# Editing a helical minibinder against Burkholderiales TonB

The surface that the binder covered on the energy transducer TonB from Burkholderiales was a patch of strands and flanking loops. Leucine and valine side chains lay there beside exposed backbone groups and charged residues. The binder, 63 residues long, addressed it with two helices.

Target sequence: MKIRRIVLLACCAVAACSTPTPGGKKGDEVGKKSDERVGSSNSLTLNGYKRELAQHLCGRNASKVYAERPQALLRSVIVLKYSMNGEGKLLRSEVLRSNHDKVTENIALASISNAAPFPKPSSLLVKNGKLEITETWLFNDDGRFQLRTIAQPQMSE

Starting binder: QSSEEKMKELMKMLKRMMKYMKMYMEVKKENEGNASEEDKELMKLLMRWIKNYMIEFKKLAKQ

A model of the two together, with the target as the first chain:
Amino acid sequence: MKIRRIVLLACCAVAACSTPTPGGKKGDEVGKKSDERVGSSNSLTLNGYKRELAQHLCGRNASKVYAERPQALLRSVIVLKYSMNGEGKLLRSEVLRSNHDKVTENIALASISNAAPFPKPSSLLVKNGKLEITETWLFNDDGRFQLRTIAQPQMSE
Amino acid sequence: QSSEEKMKELMKMLKRMMKYMKMYMEVKKENEGNASEEDKELMKLLMRWIKNYMIEFKKLAKQ
């Protein structure tokens, strides 16, 4: 009975709220349109798409991501499973495996919500209208993360 | 670093180490010896992270 499903509900609520239409008045929509214009992926393989997704997730969560090698003493490791439809819309996310750090679990779940919608996946990857992705969050002690798919090798010393 | 601060740090390390051990045992139990390559790699990483914490715990405890 964890609050993991609250993140999914919050995502639905955000999706249900119409965005205000301030765009017509701003001359330059700096860093704003990323939410609705993620484009389509050219990746025909799951591994290629997962790499693109990891880059997208990190770009949408830049203030919470570290670029350095993961620390030897990781605060937490969170494996999430999430699914999207053929348009890249988030359908569901859940904690698959965790070392049970609730704060970073919630950060990981929020990072998925913050990055939706995703680049549209190739129809070759979508099965029964759905694509499931597994990804691993590697949290440093300061609460910033990197994704295992694109992370540098961990520090050994 | 005061004795109290040192003890808090040691307890934090122990707690994290125990959480990684729990995670390792969960993955092992779910696979029952037929682990996917992904889960095999995760188990290797978890053992490395537990070892890293044991080493650092011992260093701090000696100070």

Every structure here was predicted, and every verdict on binding came from scoring those modelled interfaces, not from measurement. Each step edited the binder and was compared with the running best, initially the starting design.

## Step 1: Glu38→Val and Tyr53→Arg

This pair underperformed in silico. In the second helix, Arg53 still lay against target Leu73 but lacked the tyrosine's hydrogen bond to the target Leu74 backbone. Val38 gained packing on target Thr134, while binder Asn52 lost its backbone bond to target Ala72. The added packing apparently did not offset the losses.

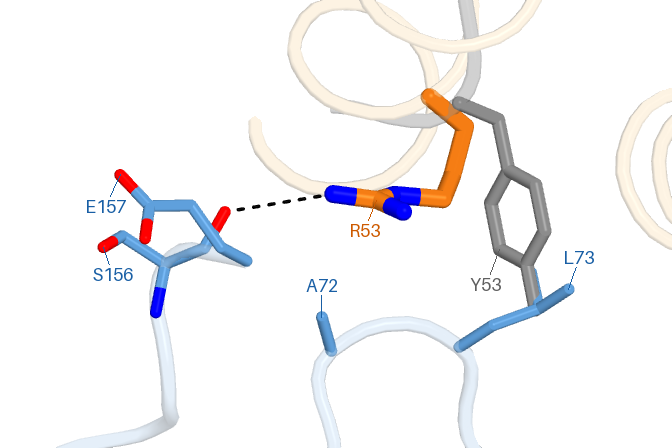
Tyr53→Arg near target Ala72 and Leu73, with the old binder laid onto the new pose, the old side chain gray, the new orange and target residues blue. Dashes in these pictures mark polar contacts in a single prediction; some don't hold up in repeat predictions, and the text doesn't count them.

## Step 2: Lys12→Tyr, Lys19→Glu, Tyr20→Asp and Asp39→Glu

The edits were predicted to diminish binding sharply, and no reliable pose emerged. Binder Lys12 and Asp39 had formed salt bridges with target Asp141 and Arg97, and Lys19 had touched target Asn99. Tyr20, in the first helix, had covered target Val77 and bonded to nearby backbone. A short carboxylate probably suited that partly nonpolar site poorly.

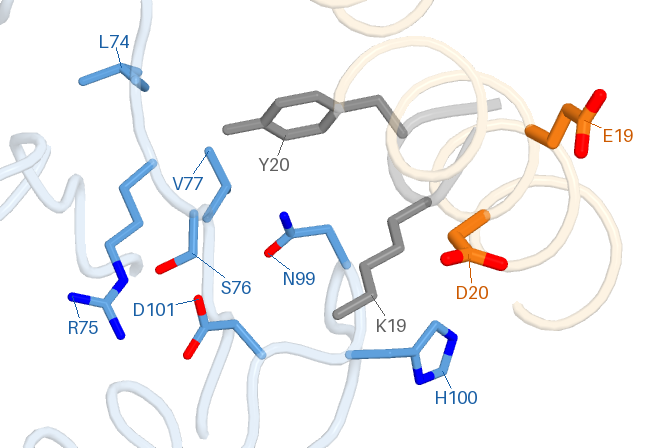
Tyr20→Asp and Lys19→Glu laid onto the earlier pose, near target Val77 and Asn99.

## Step 3: Lys12→Arg and Arg16→Leu

These first-helix edits were predicted to be harmful. Both original residues had formed salt bridges with target Asp141. Arg12 kept the charge but found no lasting partner, and Leu16 rested on target Asn99 instead. Leaving the aspartate unpaired was a plausible cost.

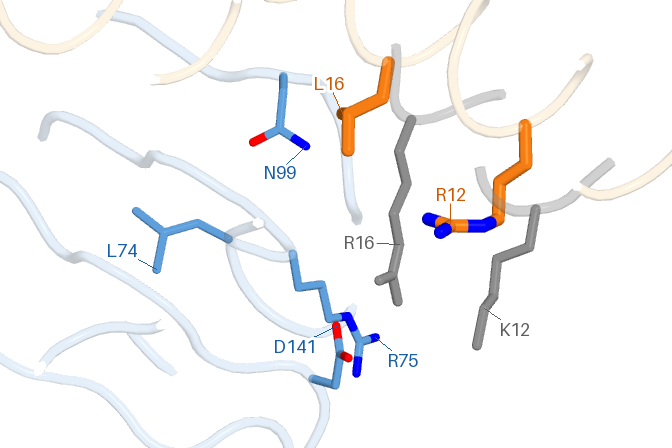
Arg16→Leu and Lys12→Arg near target Arg75, Asn99 and Asp141.

## Step 4: Arg16→Lys, Met23→Gln, Glu26→Asp and Leu42→Ile

The variant underperformed badly in silico and could not be placed with confidence. Binder Met23 had lain across target Arg97, Ser98 and Asn99, Glu26 had bonded to target His100, and Arg16 had reached target Asp141. Leu42 had been marginal. Although the substitutions were modest, together they altered reach, shape and polarity.

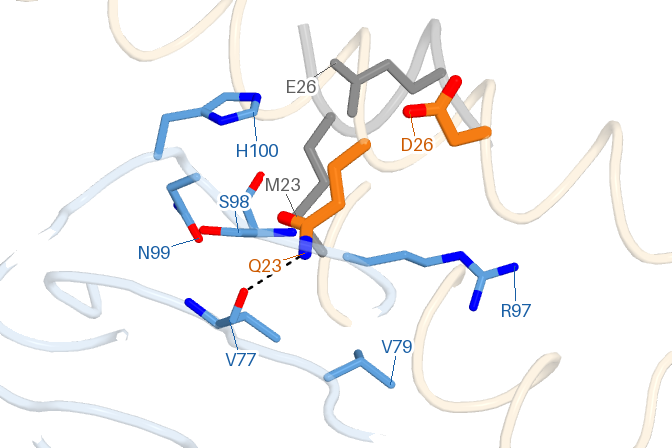
Met23→Gln and Glu26→Asp near target Arg97, Ser98, Asn99 and His100.

## Step 5: Met23→Gln and Tyr53→Ala

A large loss of binding was predicted, again without a dependable pose. Glutamine put a polar amide where methionine had packed along target Arg97 to Asn99, and alanine removed the ring beside target Leu73. Disturbing both helices' contacts may have been too much.

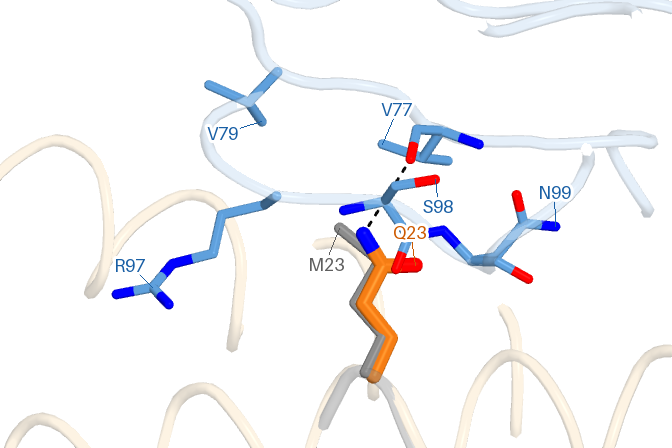
Met23→Gln near target Val77, Arg97 and Asn99.

## Step 6: Lys12→Asp and Met23→His

This pair was predicted to be harmless but no better, so the starting design stayed. Neither new residue held a steady contact, and the pose shifted. Binder Arg16 left target Arg75 and Asp141, while Tyr20 gained packing on target Arg97 and Ser98 and a bond to the target Val77 backbone. The rearrangement may have compensated.

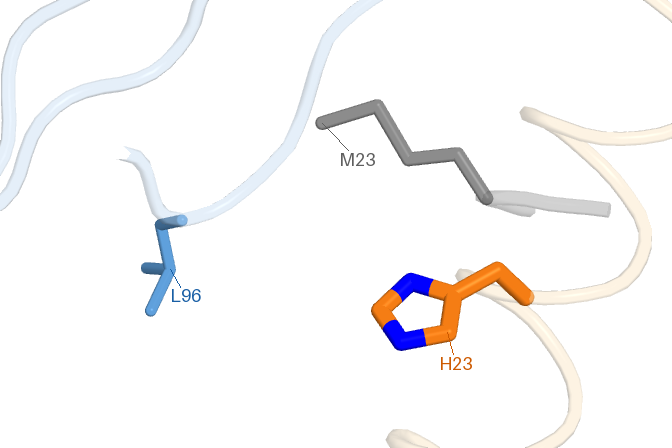
Met23→His near target Leu96, with the old binder laid onto the new pose.

## Step 7: Arg16→Tyr and Glu30→Ala

Predicted binding diminished. Tyr16 kept the packing on target Arg75 and removed a close approach of like charges, but surrendered the salt bridge to target Asp141. Ala30 could not pair with target Arg97. The lost ionic contacts seemed to outweigh any relief from repulsion.

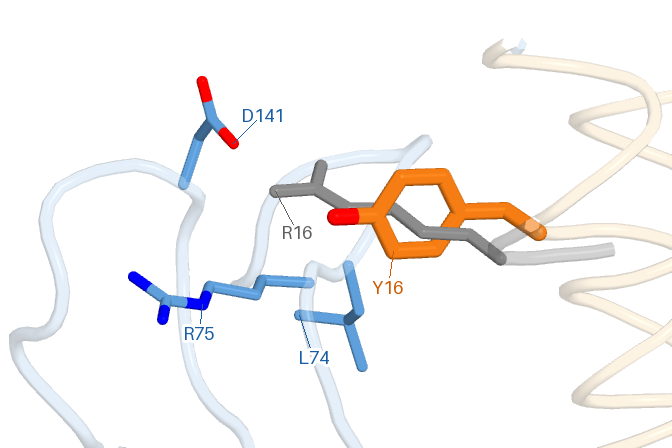
Arg16→Tyr near target Leu74, Arg75 and Asp141.

## Step 8: Tyr20→Phe and Glu30→Asp

This variant outperformed the starting design in silico and became the running best. Phe20 gave up the tyrosine's backbone hydrogen bonds but packed on target Leu74, Ser76, Val77 and Asn99, suggesting that the ring mattered more than its hydroxyl. The shorter Asp30 retained the salt bridge to target Arg97. Binder Leu42 settled on target Val79, while Trp49 lost its packing on target Val77 and its bond to target Gln154.

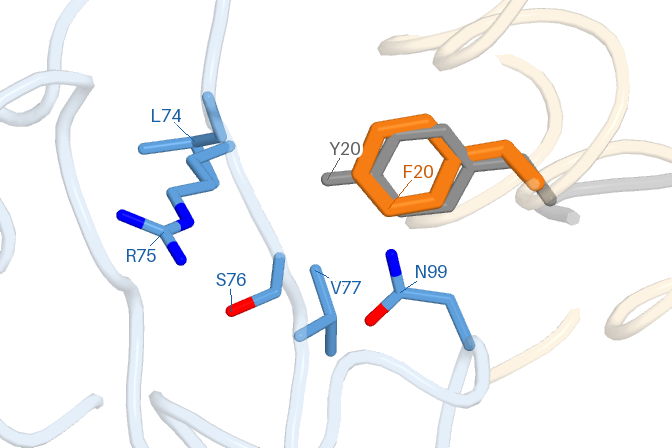
Tyr20→Phe near target Leu74, Ser76, Val77 and Asn99.

## Step 9: Lys12→Gln, Lys19→Arg, Glu26→Leu and Leu46→Glu

The combination was predicted to be very harmful and left the pose uncertain. Binder positions 19 and 26 had only grazed the target, and Lys12 had paired with target Asp141. Leu46, in the second helix, had packed on target Val77, so a charge against that nonpolar side chain was a reasonable suspect.

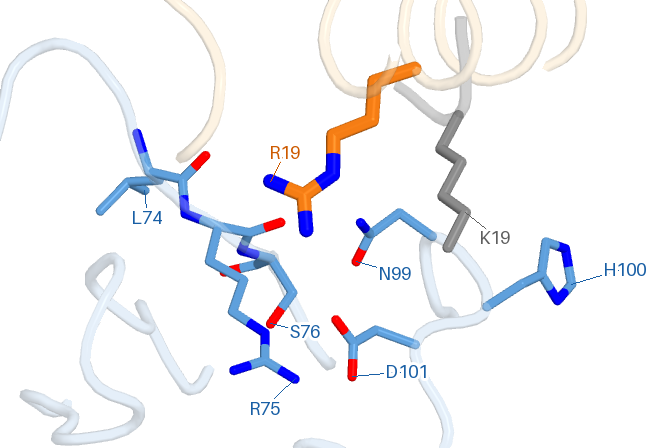
Lys19→Arg laid onto the earlier pose, near target Asn99, His100 and Asp101.

## Step 10: Met23→Ser, Asp39→Tyr, Glu41→Tyr and Asn52→Met

In silico, this design fell far below the running best, with no credible pose. Serine lacked the bulk with which Met23 had spanned target Val77 and Asn99. Tyr39 could not replace the salt bridge to target Arg97, nor Met52 the amide's bond to the target Ala72 backbone. Glu41 had merely brushed target Arg148. Several losses could have contributed.

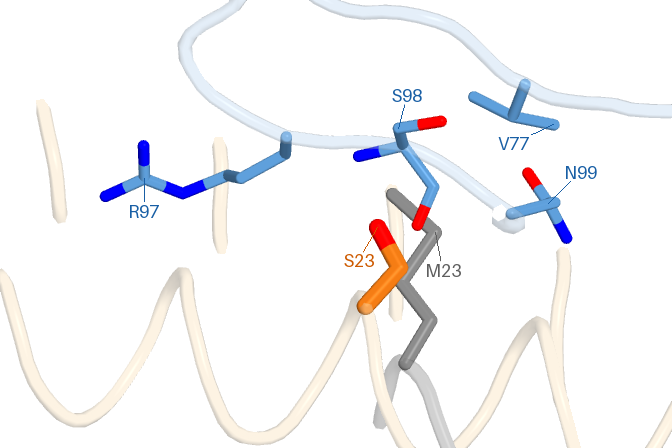
Met23→Ser near target Val77, Arg97, Ser98 and Asn99.

## Step 11: Phe20→Thr, Met23→Tyr, Glu41→Ile and Leu46→Phe

These edits were predicted to diminish binding greatly. Tyr23 retained methionine's packing and added bonds to the backbone of target Val77 and Ser98. Phe46 stayed on target Val77, and Ile41 met target Arg148. Thr20, however, lost steady contact, and the missing ring may have outweighed the additions.

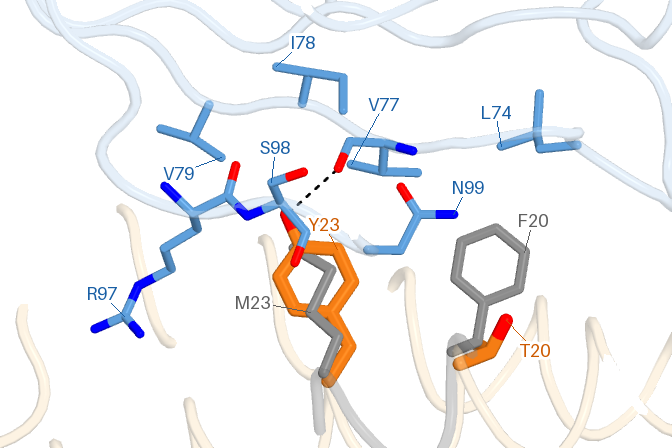
Met23→Tyr and Phe20→Thr near target Leu74, Val77, Ser98 and Asn99.

## Step 12: Arg16→Glu and Asp30→Gln

The pair was predicted to be severely harmful. Glu16 lost the arginine's contacts with target Arg75 and Asp141, and binder Lys12 also let go of that aspartate. Gln30 offered target Arg97 a hydrogen bond in place of a salt bridge. Charge complementarity probably suffered at both ends of the first helix's contact surface.

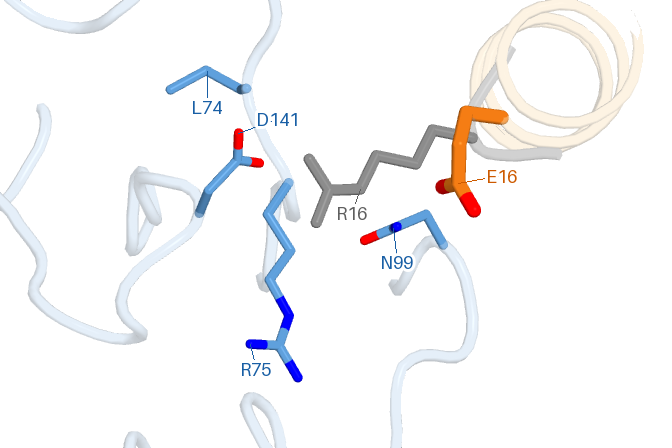
Arg16→Glu near target Arg75 and Asp141.

## Step 13: Phe20→Thr and Trp49→Phe

This variant underperformed in silico. Phe49 stayed on target Leu74 and exchanged contact with target Gln154 for Val77, but Thr20 only skimmed target Asn99. As in step 11, threonine seemed too small to cover the surface that the ring had occupied.

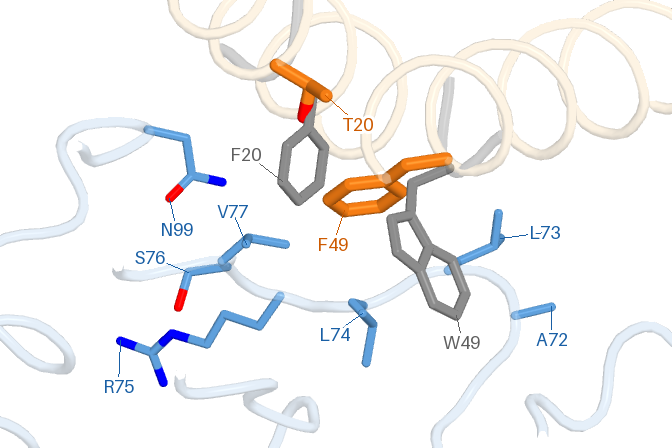
Trp49→Phe and Phe20→Thr near target Leu74, Val77 and Asn99.

## Step 14: Arg48→Thr and Trp49→Gln

These second-helix edits were predicted to boost binding greatly and gave the new running best. Tryptophan had packed on target Leu74 and Gln154. Glutamine kept the Leu74 packing and added hydrogen bonds to the backbone of target Ala72 and Leu74, so its amide plausibly suited this loop better. Position 48 remained peripheral, though its share was not isolated. Binder Leu45 gained contact with target Val77, and the bridge from Lys12 to target Asp141 proved dispensable.

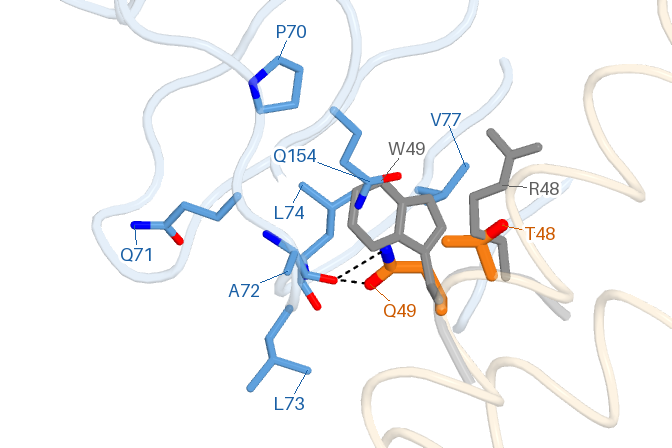
Trp49→Gln and Arg48→Thr near target Ala72, Leu74 and Gln154.

## Step 15: Met23→Glu, Asn31→Asp, Leu46→Trp and Thr48→His

The set was predicted to be harmful. Glu23 retained only target Ser98 from methionine's broad footprint, and Trp46 lay on target Arg97 instead of Val77. Positions 31 and 48 made little contact before or after. Salt bridges from binder Asp30 to target Arg97 and binder Glu38 to target Lys50 also vanished. Uncovering Val77 may have been part of the cost.

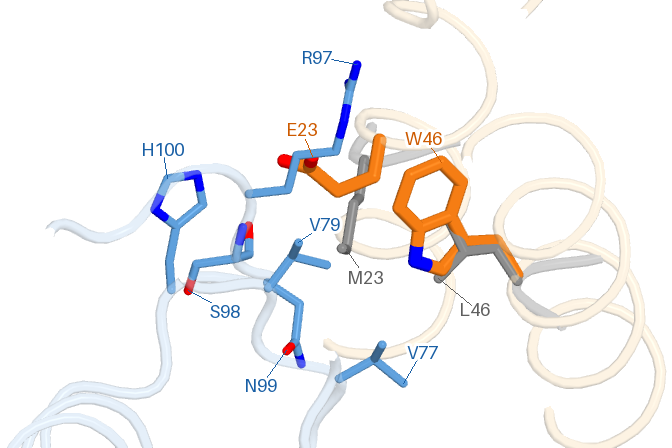
Met23→Glu and Leu46→Trp near target Val77, Arg97 and Ser98.

## Step 16: Met25→Asn, Asn31→Ser, Tyr53→Gly and Glu56→Met

Predicted to be helpful, these edits were all carried into the running best. Asn25 and Ser31 had no steady target contact. Gly53 gave up the tyrosine's packing and backbone bond, while Met56 offered target Leu73 a nonpolar neighbour in place of glutamate. Binder Met13 and Arg16 now packed on that leucine too, and Arg16 bonded to its backbone, although Gln49 lost its bond to target Ala72. Removing the ring may have made room for the first helix.

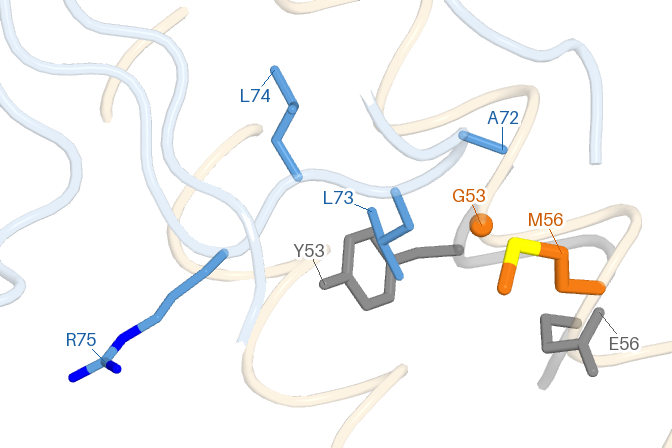
Tyr53→Gly and Glu56→Met near target Leu73 and Leu74.

## Step 17: Asp39→Tyr and Gly53→Arg

The design underperformed heavily in silico. Position 39 stayed at the fringe of target Arg97. Arg53 packed on target Leu73 and restored the bond to the target Leu74 backbone, but binder Met13 and Arg16 lost their hold on Leu73. The long side chain appeared to displace more useful contacts, though Tyr39 could not be cleared of blame.

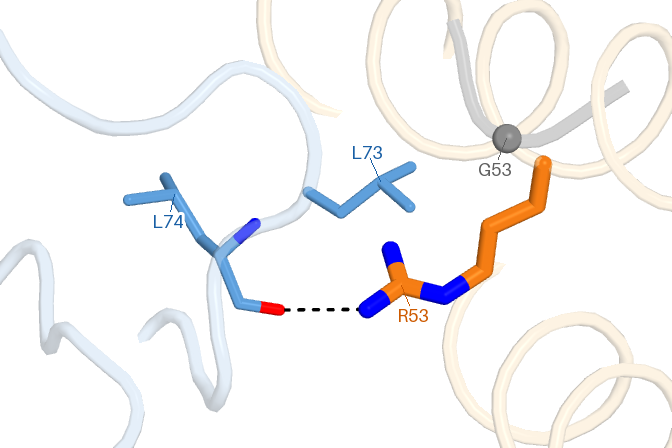
Gly53→Arg near target Leu73 and Leu74.

## Step 18: Glu38→Arg, Asp39→Asn, Leu45→Trp and Asn52→Leu

Predicted binding dropped steeply. Trp45 extended leucine's contact with target Val77 to Leu74, Leu138 and Gln154, and position 39 remained marginal. Arg38, however, traded the salt bridge with target Lys50 for packing on Thr134, and Leu52 stayed on target Ala72 without bonding to its backbone. Extra bulk apparently could not replace those polar pairings.

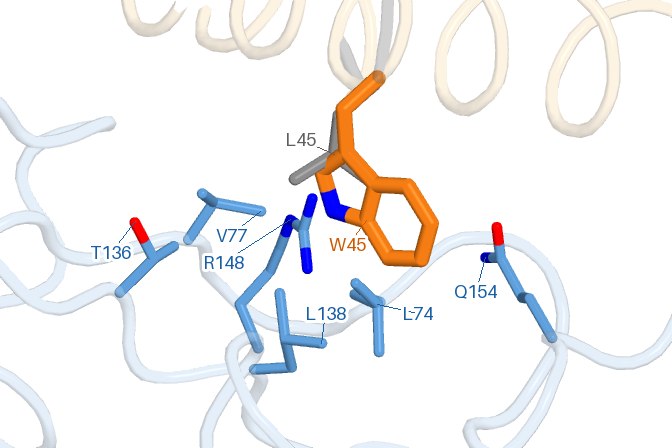
Leu45→Trp near target Leu74, Val77, Leu138 and Gln154.

## What this surface wanted from a binder

The best design overall came from step 16, retained the edits of steps 8 and 14, and far outperformed the start in silico, with a confidently predicted interface.

Final binder: QSSEEKMKELMKMLKRMMKFMKMYNEVKKDSEGNASEEDKELMKLLMTQIKNGMIMFKKLAKQ

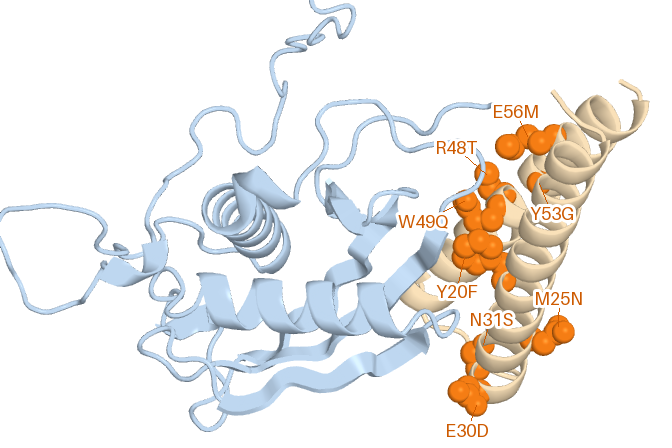
The whole final complex, with the target pale blue, the binder pale orange and side chains that differ from the start as orange spheres.

Because edits came in groups, preferences at single positions remained inferences. The predictions favored a nonpolar centre: binder Phe20, Met23, Leu45 and Leu46 around target Val77, with Leu42 on target Val79. Along the target's loop, they favored amides at binder positions 49 and 52 to bond with the Leu74 and Ala72 backbone. Glycine at 53 accompanied the packing of binder Met13, Arg16 and Met56 around target Leu73.

Complementary charges lined the rim. Binder Arg16, Asp30, Glu38, Glu41 and Lys59 paired with target Asp141, Arg97, Lys50, Arg148 and Glu157, respectively.

The predictions argued against small polar residues at binder position 20, glutamate at 23 or 46, arginine at 53, and giving up the charge at 16, 30 or 38. They favored keeping the central packing and polar pairings together over adding bulk at their expense.